The target was an ADF-H domain-containing protein from Macrostomum lignano.

Target sequence: PICLQASGVKVQQEVLDTFQEIKTNHCYRYLLFGFVNNDKEIGVLKKAPADATYNEFIEDLKDSVNRKVGCYAVYDLVFEFEESKQKRSRLVFVSWGPDGIPIRQKMLIASSKVELKNKLQGIFKELQASGIDEASEECMLELCRQGDRGAN

Starting nanobody binder, numbered sequentially along the chain: QVQLQESGGGLVQPGGSLRLSCAASGDYTDDYTMGWYRQAPGHQRELVAVKDAFDLEFYTESVKGRFTISRDNARKMVYLQMNSLKPEDTAVYYCNAEDDSRSDSSGKIIQYWGQGTQVTVSS

Computed backbone of the complex, before any changes:
């Protein structure tokens, strides 16, 4: 039997390519990644345009619950640091394993997270959420401001 | 309607082994995701091991390498082999069946639980 060893799930090349696009060009507000090909691969589920809203992101997370699957996201968060008053753009990795999905989906999300993150260089912070309240815009903003005390 | 009945619990010394059994009856199907959970006094029920219909297995970190979940579909049995037992493994162990294809009227995943079997590892 397989003791799930980082799940053994393969990350599709499109995930890496699309991550590079958001990282270098800031051309999307967020990306959604998830399990495809009978959960044997992680692929790109959505490329949200740069003018997408946080509410649209929340609705996608709710849709994931309705479809009984987890997902990952990379969110390009633009916010103002309080001390410097300058706007910054930071990539936040979101791991979405909500309480309303099957246990195997939660385990797939948890066990594949590290290998995926290791391939996505340039992530500023990680948000792990199992409920909408943990994935709110307020939570996202607090996470990003908490460790940043200057012109970084 | 599915019924699950655990057995095989008991008192064991640290380092010992036990094999828990879960007998399924009723409308049970091999397509369910089967799992073992445990609950110690004053703690929340926690996942121990799960095995889906495609033989994918997950274990909580504290039991990896020591516990093994297995299924015998012909006999409608699920087992948990527990080796190298530690006092912190002391708990009531519950068998669980989850129907990943259906939800109840409030949107929750359909689950069936056994009544539990006590495992005590005394130092």
């Amino acid at each position: 039997p397989i003791c799930l060893q980082a799940s053994g799930v393969k990350v599709q090349q499109e995930v890496l390519d699309t991550f590079q696009e958001i990282k270098t060009n800031h051309c999307y507000r967020y990306l959604l990644f998830g399990f495809v090909n009978n959960d044997k691969e992680i692929g790109v589920l959505k490329k949200a345009p740069a003018d997408a809203t946080y509410n649209e992101f929340i609705e996608d997370l709710k849709d994931s619950v309705n479809r009984k699957v987890g997902c990952y996201a990379v969110y390009d968060l633009v916010f103002e640091f309080e001390e410097s008053k300058q706007k910054r753009s930071r990539l936040v990795f979101v791991s979405w394993g909500p309480d309303g999905i099957p246990i195997r989906q939660k385990m797939l999300i948890a066990s594949s997270k590290v290998e995926l993150k290791n391939k996505l260089q340039g992530i500023f912070k990680e948000l792990q959420a199992s409920g909408i309240d943990e994935a709110s815009e307020e939570c996202m903003l607090e996470l990003c401001r908490q460790g940043d005390r200057g012109a970084n | 309607q599915v019924q699950l009945q655990e057995s095989g619990g008991g008192l064991v010394q640290p380092g010992g082994s036990l094999r828990l059994s879960c007998a399924a009856s009723g409308d049970y199907t091999d397509d369910y995701t089967m799992g073992w959970y445990r609950q110690a006094p004053g703690h929340q029920r926690e996942l121990v091991a799960v095995k889906d219909a495609f033989d994918l297995e997950f274990y909580t970190e504290s039991v990896k390498g020591r516990f093994t979940i297995s299924r015998d579909n012909a006999r409608k049995m699920v087992y948990l082999q527990m080796n190298s037992l530690k006092p912190e493994d002391t708990a009531v162990y519950y068998c669980n069946a989850e129907d990943d294809s259906r939800s109840d009227s409030s949107g929750k995943i359909i689950q069936y639980w056994g009544q539990g079997t006590q495992v005590t590892v005394s130092s």

All structures and binding outcomes described here were predicted by computation, and none was measured in an assay.

The first variant made the replacements L56V+F58L+Y59K in the binder's CDR2. F58 had rested against target L4 and M107, Y59 against target C3, and L56 had grazed target L4, R104 and L108. The predicted outcome for binding was a steep decline. No reliable binding arrangement emerged, perhaps because smaller side chains and a new charge covered this largely hydrophobic surface poorly. The starting design remained the parent sequence, the best design so far, on which new replacements were made.

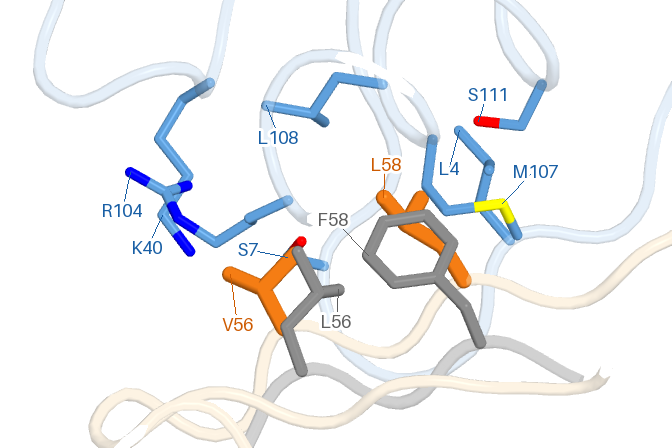
Binder replacements F58L+L56V are shown with old side chains in gray, new ones in orange, and target residues including L4, R104 and M107 in blue. Only one of the repeated predictions is pictured each time, with dashes for its possible hydrogen bonds; the text counts only contacts that most of the models share.

In F54D+S103Y+Q111N, only binder S103 had previously reached the target, brushing its K68. This variant gained predicted affinity and became the parent sequence. Y103 settled against target K68 and D54 lightly touched target R104, while N111 made no steady contact. Binder L47 and I109 lost their packing on target I103 and K68, respectively. An acid near the arginine and a broad ring against the lysine could each have helped, but their effects were not separated.

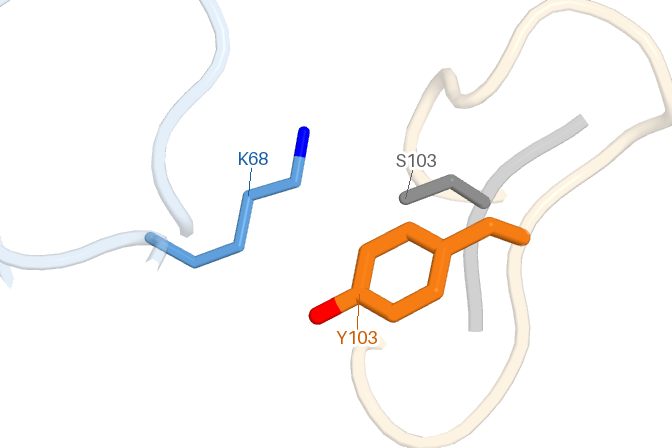
Binder replacement S103Y is shown beside target K68.

D52G+S101G+S105G+G107K replaced an aspartate salt-bridged to target R104, two CDR3 serines without steady contacts, and a glycine whose backbone hydrogen-bonded to target K68. The computed outcome for engagement of the target was an improvement, and all four replacements were carried forward. K107 kept the backbone bond and G101 grazed target K68, although Y103 no longer packed there and G52 and G105 had no steady partner. Binder D54 now formed the salt bridge to target R104, L47 regained target I103, and Y59 and K64 engaged target C3 by a backbone hydrogen bond and by packing, respectively. The added glycines may have let the loops settle more favorably.

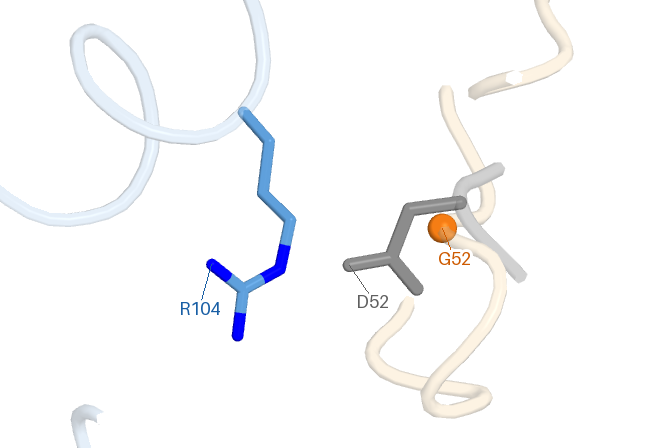
Binder replacement D52G is shown beside target R104.

F58L+E98L+K107E involved three parts of the interface. Binder F58 had lain among target I2, L4, M107, L108 and S111. E98 had packed against target P102 and I103 and hydrogen-bonded to the latter's backbone, and K107 had bonded to target K68. The modelled interaction was greatly weakened, and the variant could not be placed with confidence. Leucine offers neither the ring's breadth nor the carboxylate's hydrogen bond, and either loss could have mattered.

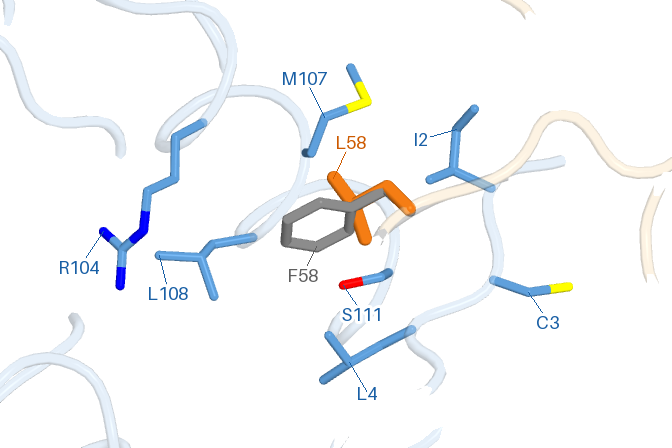
Binder replacement F58L is overlaid on the parent's pose, with target residues including I2, L4 and M107.

In T33N+L56F+F58V+G101T, binder T33 had contacted target I103, L56 and F58 had shared target L4, and G101 had skimmed target K68. The variant's predicted grip was far looser than before, and its position on the target was uncertain. Moving the aromatic ring from position 58 to 56 may have spoiled the hydrophobic fit, as may placing an amide beside target I103.

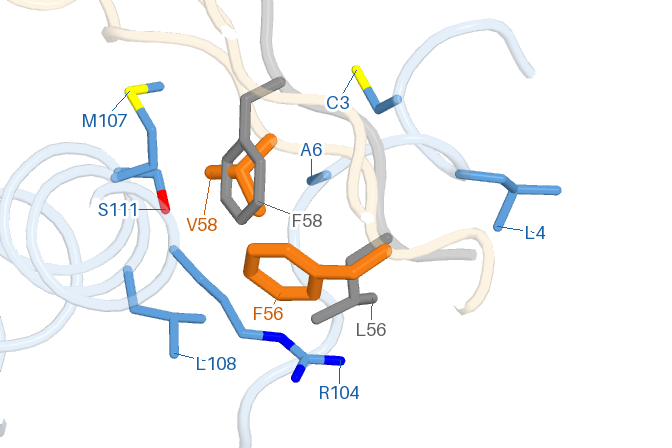
Binder replacements F58V+L56F are shown near target L4, M107 and L108.

T33L+F58Y+Y59N altered the threonine on target I103, the ring between the target's N-terminal strand and helix, and the tyrosine engaging target C3 and Q5. Compared with the parent sequence, it produced looser predicted binding. L33 reached target I103 and R104, and binder L56, E98 and R102 also gained contacts with that arginine. However, Y58 retained only target L4 and M107, N59 merely brushed target C3, and binder D100 and S106 lost their backbone bonds to target K68. Gains around the arginine apparently did not offset losses elsewhere.

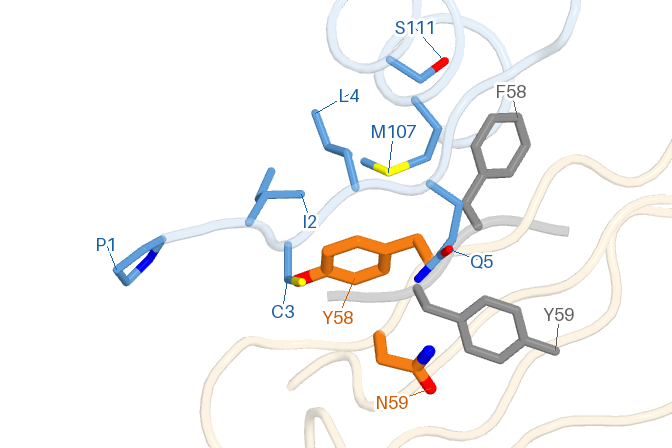
Binder replacements F58Y+Y59N are shown near target C3, L4, Q5 and M107.

D54I+D100A+I109L replaced the acid paired with target R104, the aspartate engaging target K68 and P102, and the isoleucine lying on target I101 and P102. The predicted result was a large decline in binding. A100 and L109 still met target P102, but I54 made no steady contact, and the backbone bonds from binder positions 100 and 59 disappeared. Removing two negative charges near target R104 and K68 plausibly contributed.

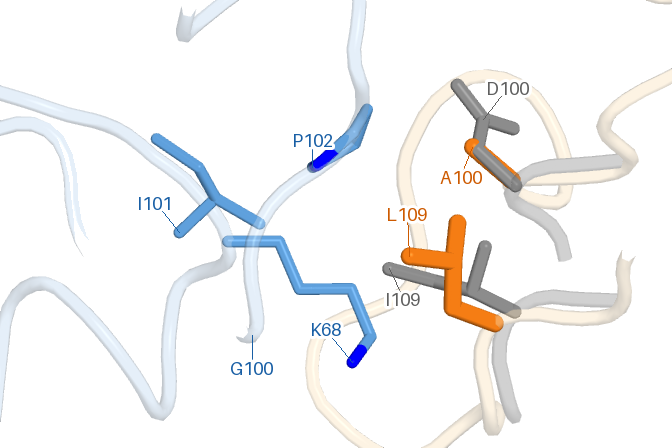
Binder replacements I109L+D100A are shown near target K68, I101 and P102.

T33L+F58L+K107S changed residues that had contacted target I103, the patch around target L4 and M107, and target K68, respectively. The variant lost predicted affinity. L58 held target L4 and M107 but not I2, L108 or S111, and S107 only grazed target K68. L33 and L56 gained packing on target R104, while binder L47 and V50 came away from target I103. The bulkier residue at position 33 may have displaced its neighbors, and leucine seemed to fill the phenylalanine's site incompletely.

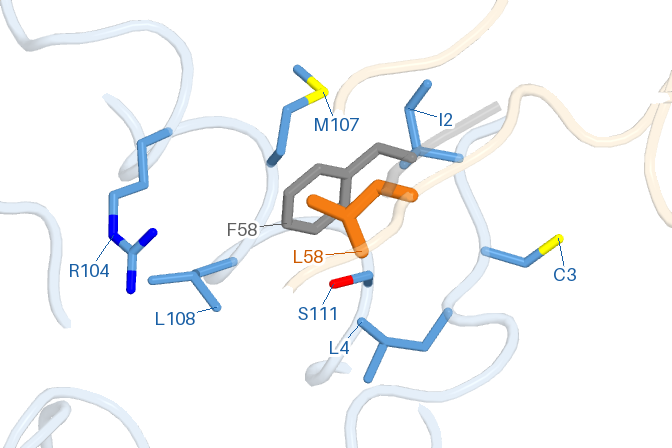
Binder replacement F58L is shown among target I2, L4, M107, L108 and S111.

In T33I+F58Y+I109F, the original residues had packed against target I103, the L4 and M107 patch, and I101 and P102, respectively. The computed outcome for engagement was a severe loss, with no dependable model of the complex. Each replacement added bulk, suggesting that at least one of these sites had little room to spare.

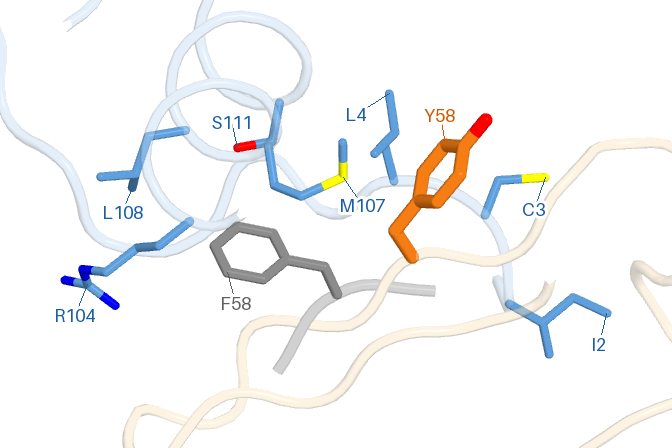
Binder replacement F58Y is shown near target L4, M107 and S111.

T33W+L56W+G101D put tryptophans where the binder had met target I103 and L4, and an acid where it had brushed target K68. The predicted interaction was much weakened. The binding geometry was unresolved, so crowding by the large indole rings remained only a plausible explanation.

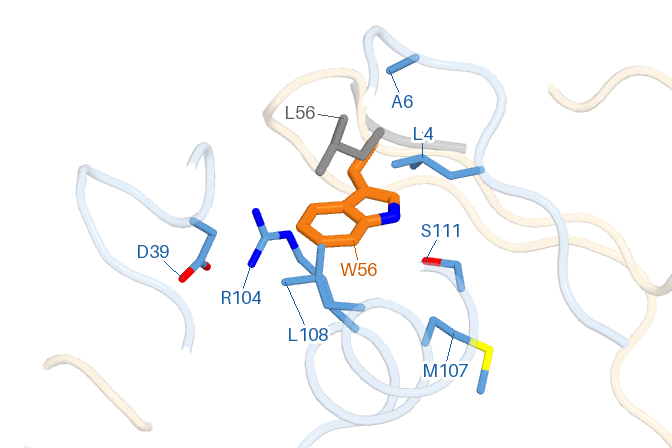
Binder replacement L56W is overlaid on the parent's pose, near target L4, R104 and L108.

D100G+S106N+K107L changed three CDR3 residues whose backbones had hydrogen-bonded to target K68, with D100 also resting on target P102. The modelled grip was looser than before. G100 and L107 kept only glancing contacts, and N106 had no steady one. Although the lost bonds belonged to the main chain, the side chains probably helped hold the loop in the shape needed to make them.

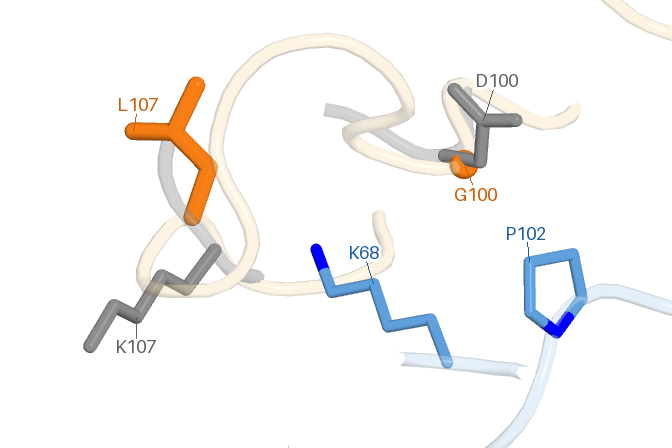
Binder replacements D100G+K107L are shown with target K68 and P102.

T33L+L56Q+F58Q replaced the threonine on target I103 and both hydrophobic residues covering target L4. Relative to the parent sequence, it gave far looser predicted binding, and no convincing placement was found. Polar glutamine side chains are costly to bury without hydrogen-bond partners and were probably ill suited to this nonpolar patch.

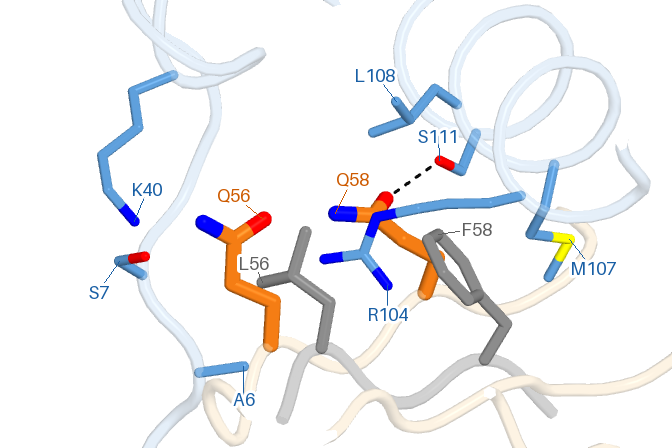
Binder replacements F58Q+L56Q are shown near target R104, M107 and L108.

In A53S+D54F+G101D+K107G, binder A53 had lacked a steady contact, D54 had paired with target R104, and G101 and K107 had adjoined target K68. Predicted binding declined sharply, and the binder shifted on the target. F54 packed against target R104 without a salt bridge, G107 only skimmed target K68, and S53 and D101 made no lasting contact. Binder Y59, D100 and S106 lost their backbone bonds, despite new packing by L56 and Y103. Nonpolar contact with the arginine seemed a poor substitute for charge pairing, though the CDR3 replacements may also have contributed.

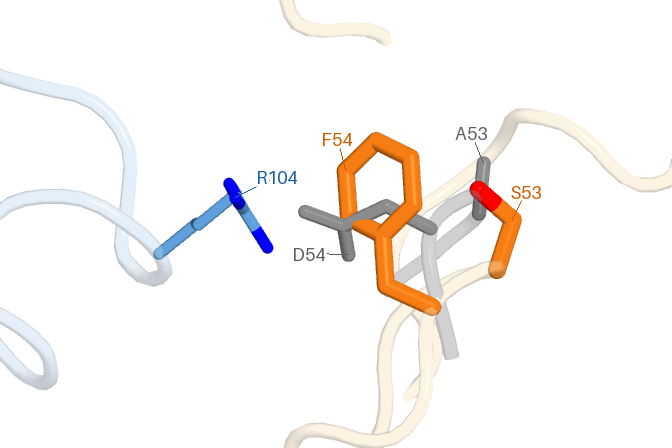
Binder replacements D54F+A53S are shown beside target R104.

D31Y+M34L+K108G changed two CDR1 residues without steady target contacts and a CDR3 lysine that had lightly touched target K68. The variant gained predicted affinity and became the parent sequence. Y31 and L34 stayed off the interface, G108 still grazed target K68, and binder V50 added packing on target M107. These contacts did not clearly explain the gain, although removing a positive charge near the target lysine may have helped.

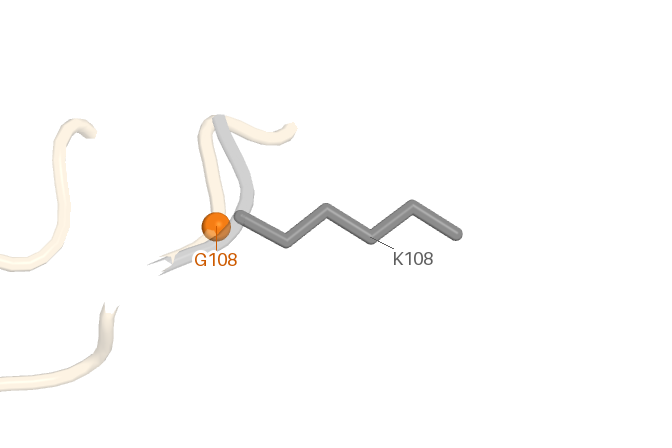
Binder replacement K108G is shown, with no target residue close enough to be drawn.

In V50T+E57H+E98F+R102N, binder V50 had covered target I103 and M107, and E57 had shared a backbone hydrogen bond with target Q5. E98 had bonded to the backbone of target I103, and R102 had lain near the like-charged target R104. The predicted outcome for engagement was a large loss, leaving no trustworthy pose. Any relief of repulsion was presumably outweighed by other effects, such as losing the hydrogen-bonding carboxylate at 98 or adding polarity at 50.

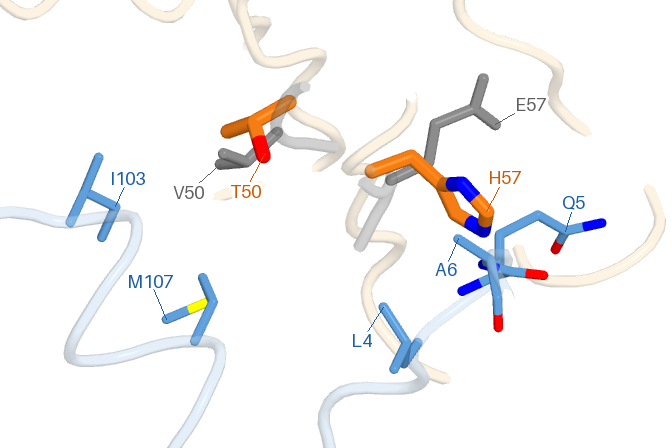
Binder replacements E57H+V50T are overlaid on the parent's pose, near target Q5, I103 and M107.

D54Y+E57R+R102Y+K107I replaced the acid and the arginine near target R104, along with residues backbone-bonded to target Q5 and K68. The computed interaction was greatly weakened. Neither tyrosine made a steady contact, R57 and I107 touched the target only lightly, and packing on target I103 and L4 thinned. As in the other variants that removed D54, the missing salt bridge was a likely contributor.

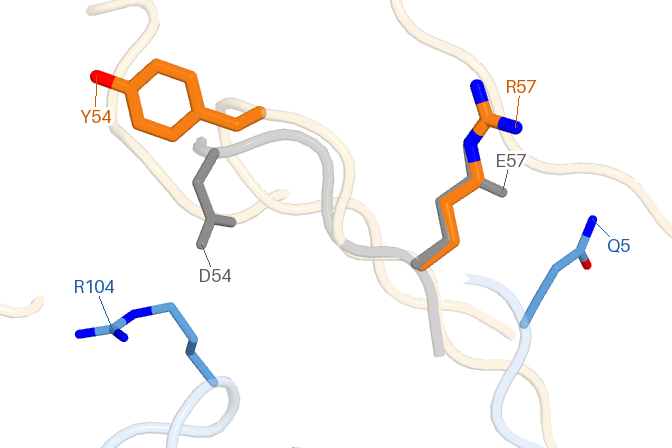
Binder replacements E57R+D54Y are shown with target Q5 and R104.

In Y59W+D100T+G108D, binder Y59 had engaged target C3 and Q5, D100 had engaged target K68 and P102, and G108 had brushed target K68. The predicted grip was looser than that of the parent sequence. W59 and T100 kept their backbone bonds, and W59 spread across target C3, L4 and Q5. However, D108 had no steady contact, binder V50 lost target M107, and binder K64 lost target C3. The larger ring may have gained its contacts at its neighbors' expense, though it was not tested alone.

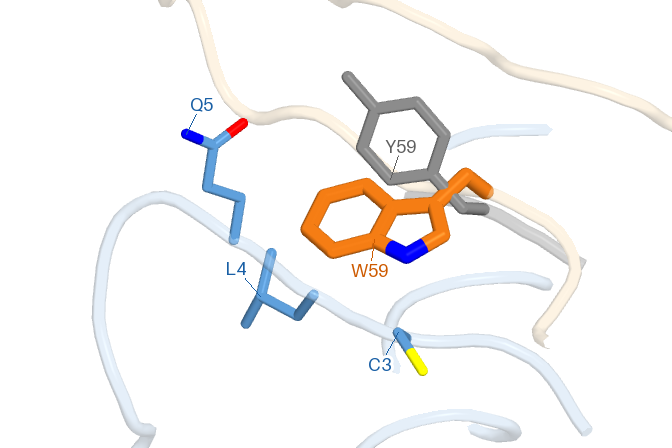
Binder replacement Y59W is shown with target C3, L4 and Q5.

The best design overall combined F54D+S103Y+Q111N, D52G+S101G+S105G+G107K and D31Y+M34L+K108G. It was predicted to bind far better than the starting nanobody, with moderate confidence in the modelled interface.

Final sequence: QVQLQESGGGLVQPGGSLRLSCAASGDYTDYYTLGWYRQAPGHQRELVAVKGADDLEFYTESVKGRFTISRDNARKMVYLQMNSLKPEDTAVYYCNAEDDGRYDGSKGIINYWGQGTQVTVSS

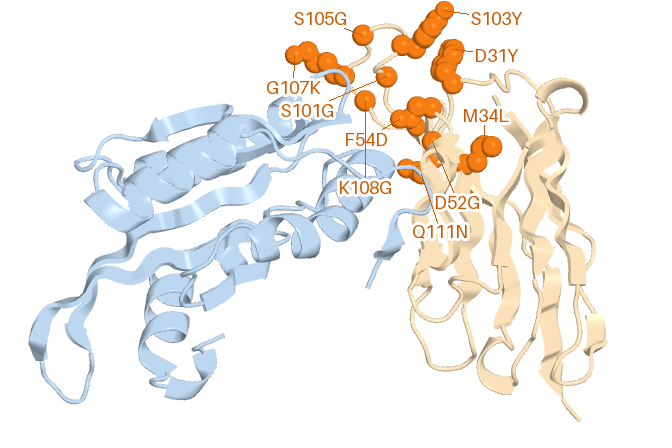
The whole final complex is shown with the target in pale blue, the binder in pale orange, and side chains that differ from the start as orange spheres.

Because replacements always came in groups, the preferences of single positions were inferred. The predictions favored a closely fitted hydrophobic center, with binder F58 between the target's N-terminal strand and helix, L56 on target L4, and I109 on target I101 and P102. A small T33 and the aliphatic L47 and V50 covered target I103. Along one edge, binder E57, Y59 and E61 formed backbone hydrogen bonds with target Q5, C3 and P1.

Around this center, the predictions favored an acid at binder position 54 to pair with target R104, and glutamate at 98 to bond to the backbone of target I103. They also favored a glycine-rich CDR3 that presented the backbones of D100, S106 and K107 to target K68. They disfavored variants that removed D54, E98 or D100, altered the size or polarity of T33, L56 or F58, or disturbed the backbone bonds. Even variants with tyrosine or leucine at position 58 fared worse, and added bulk brought no predicted benefit when neighboring contacts were lost.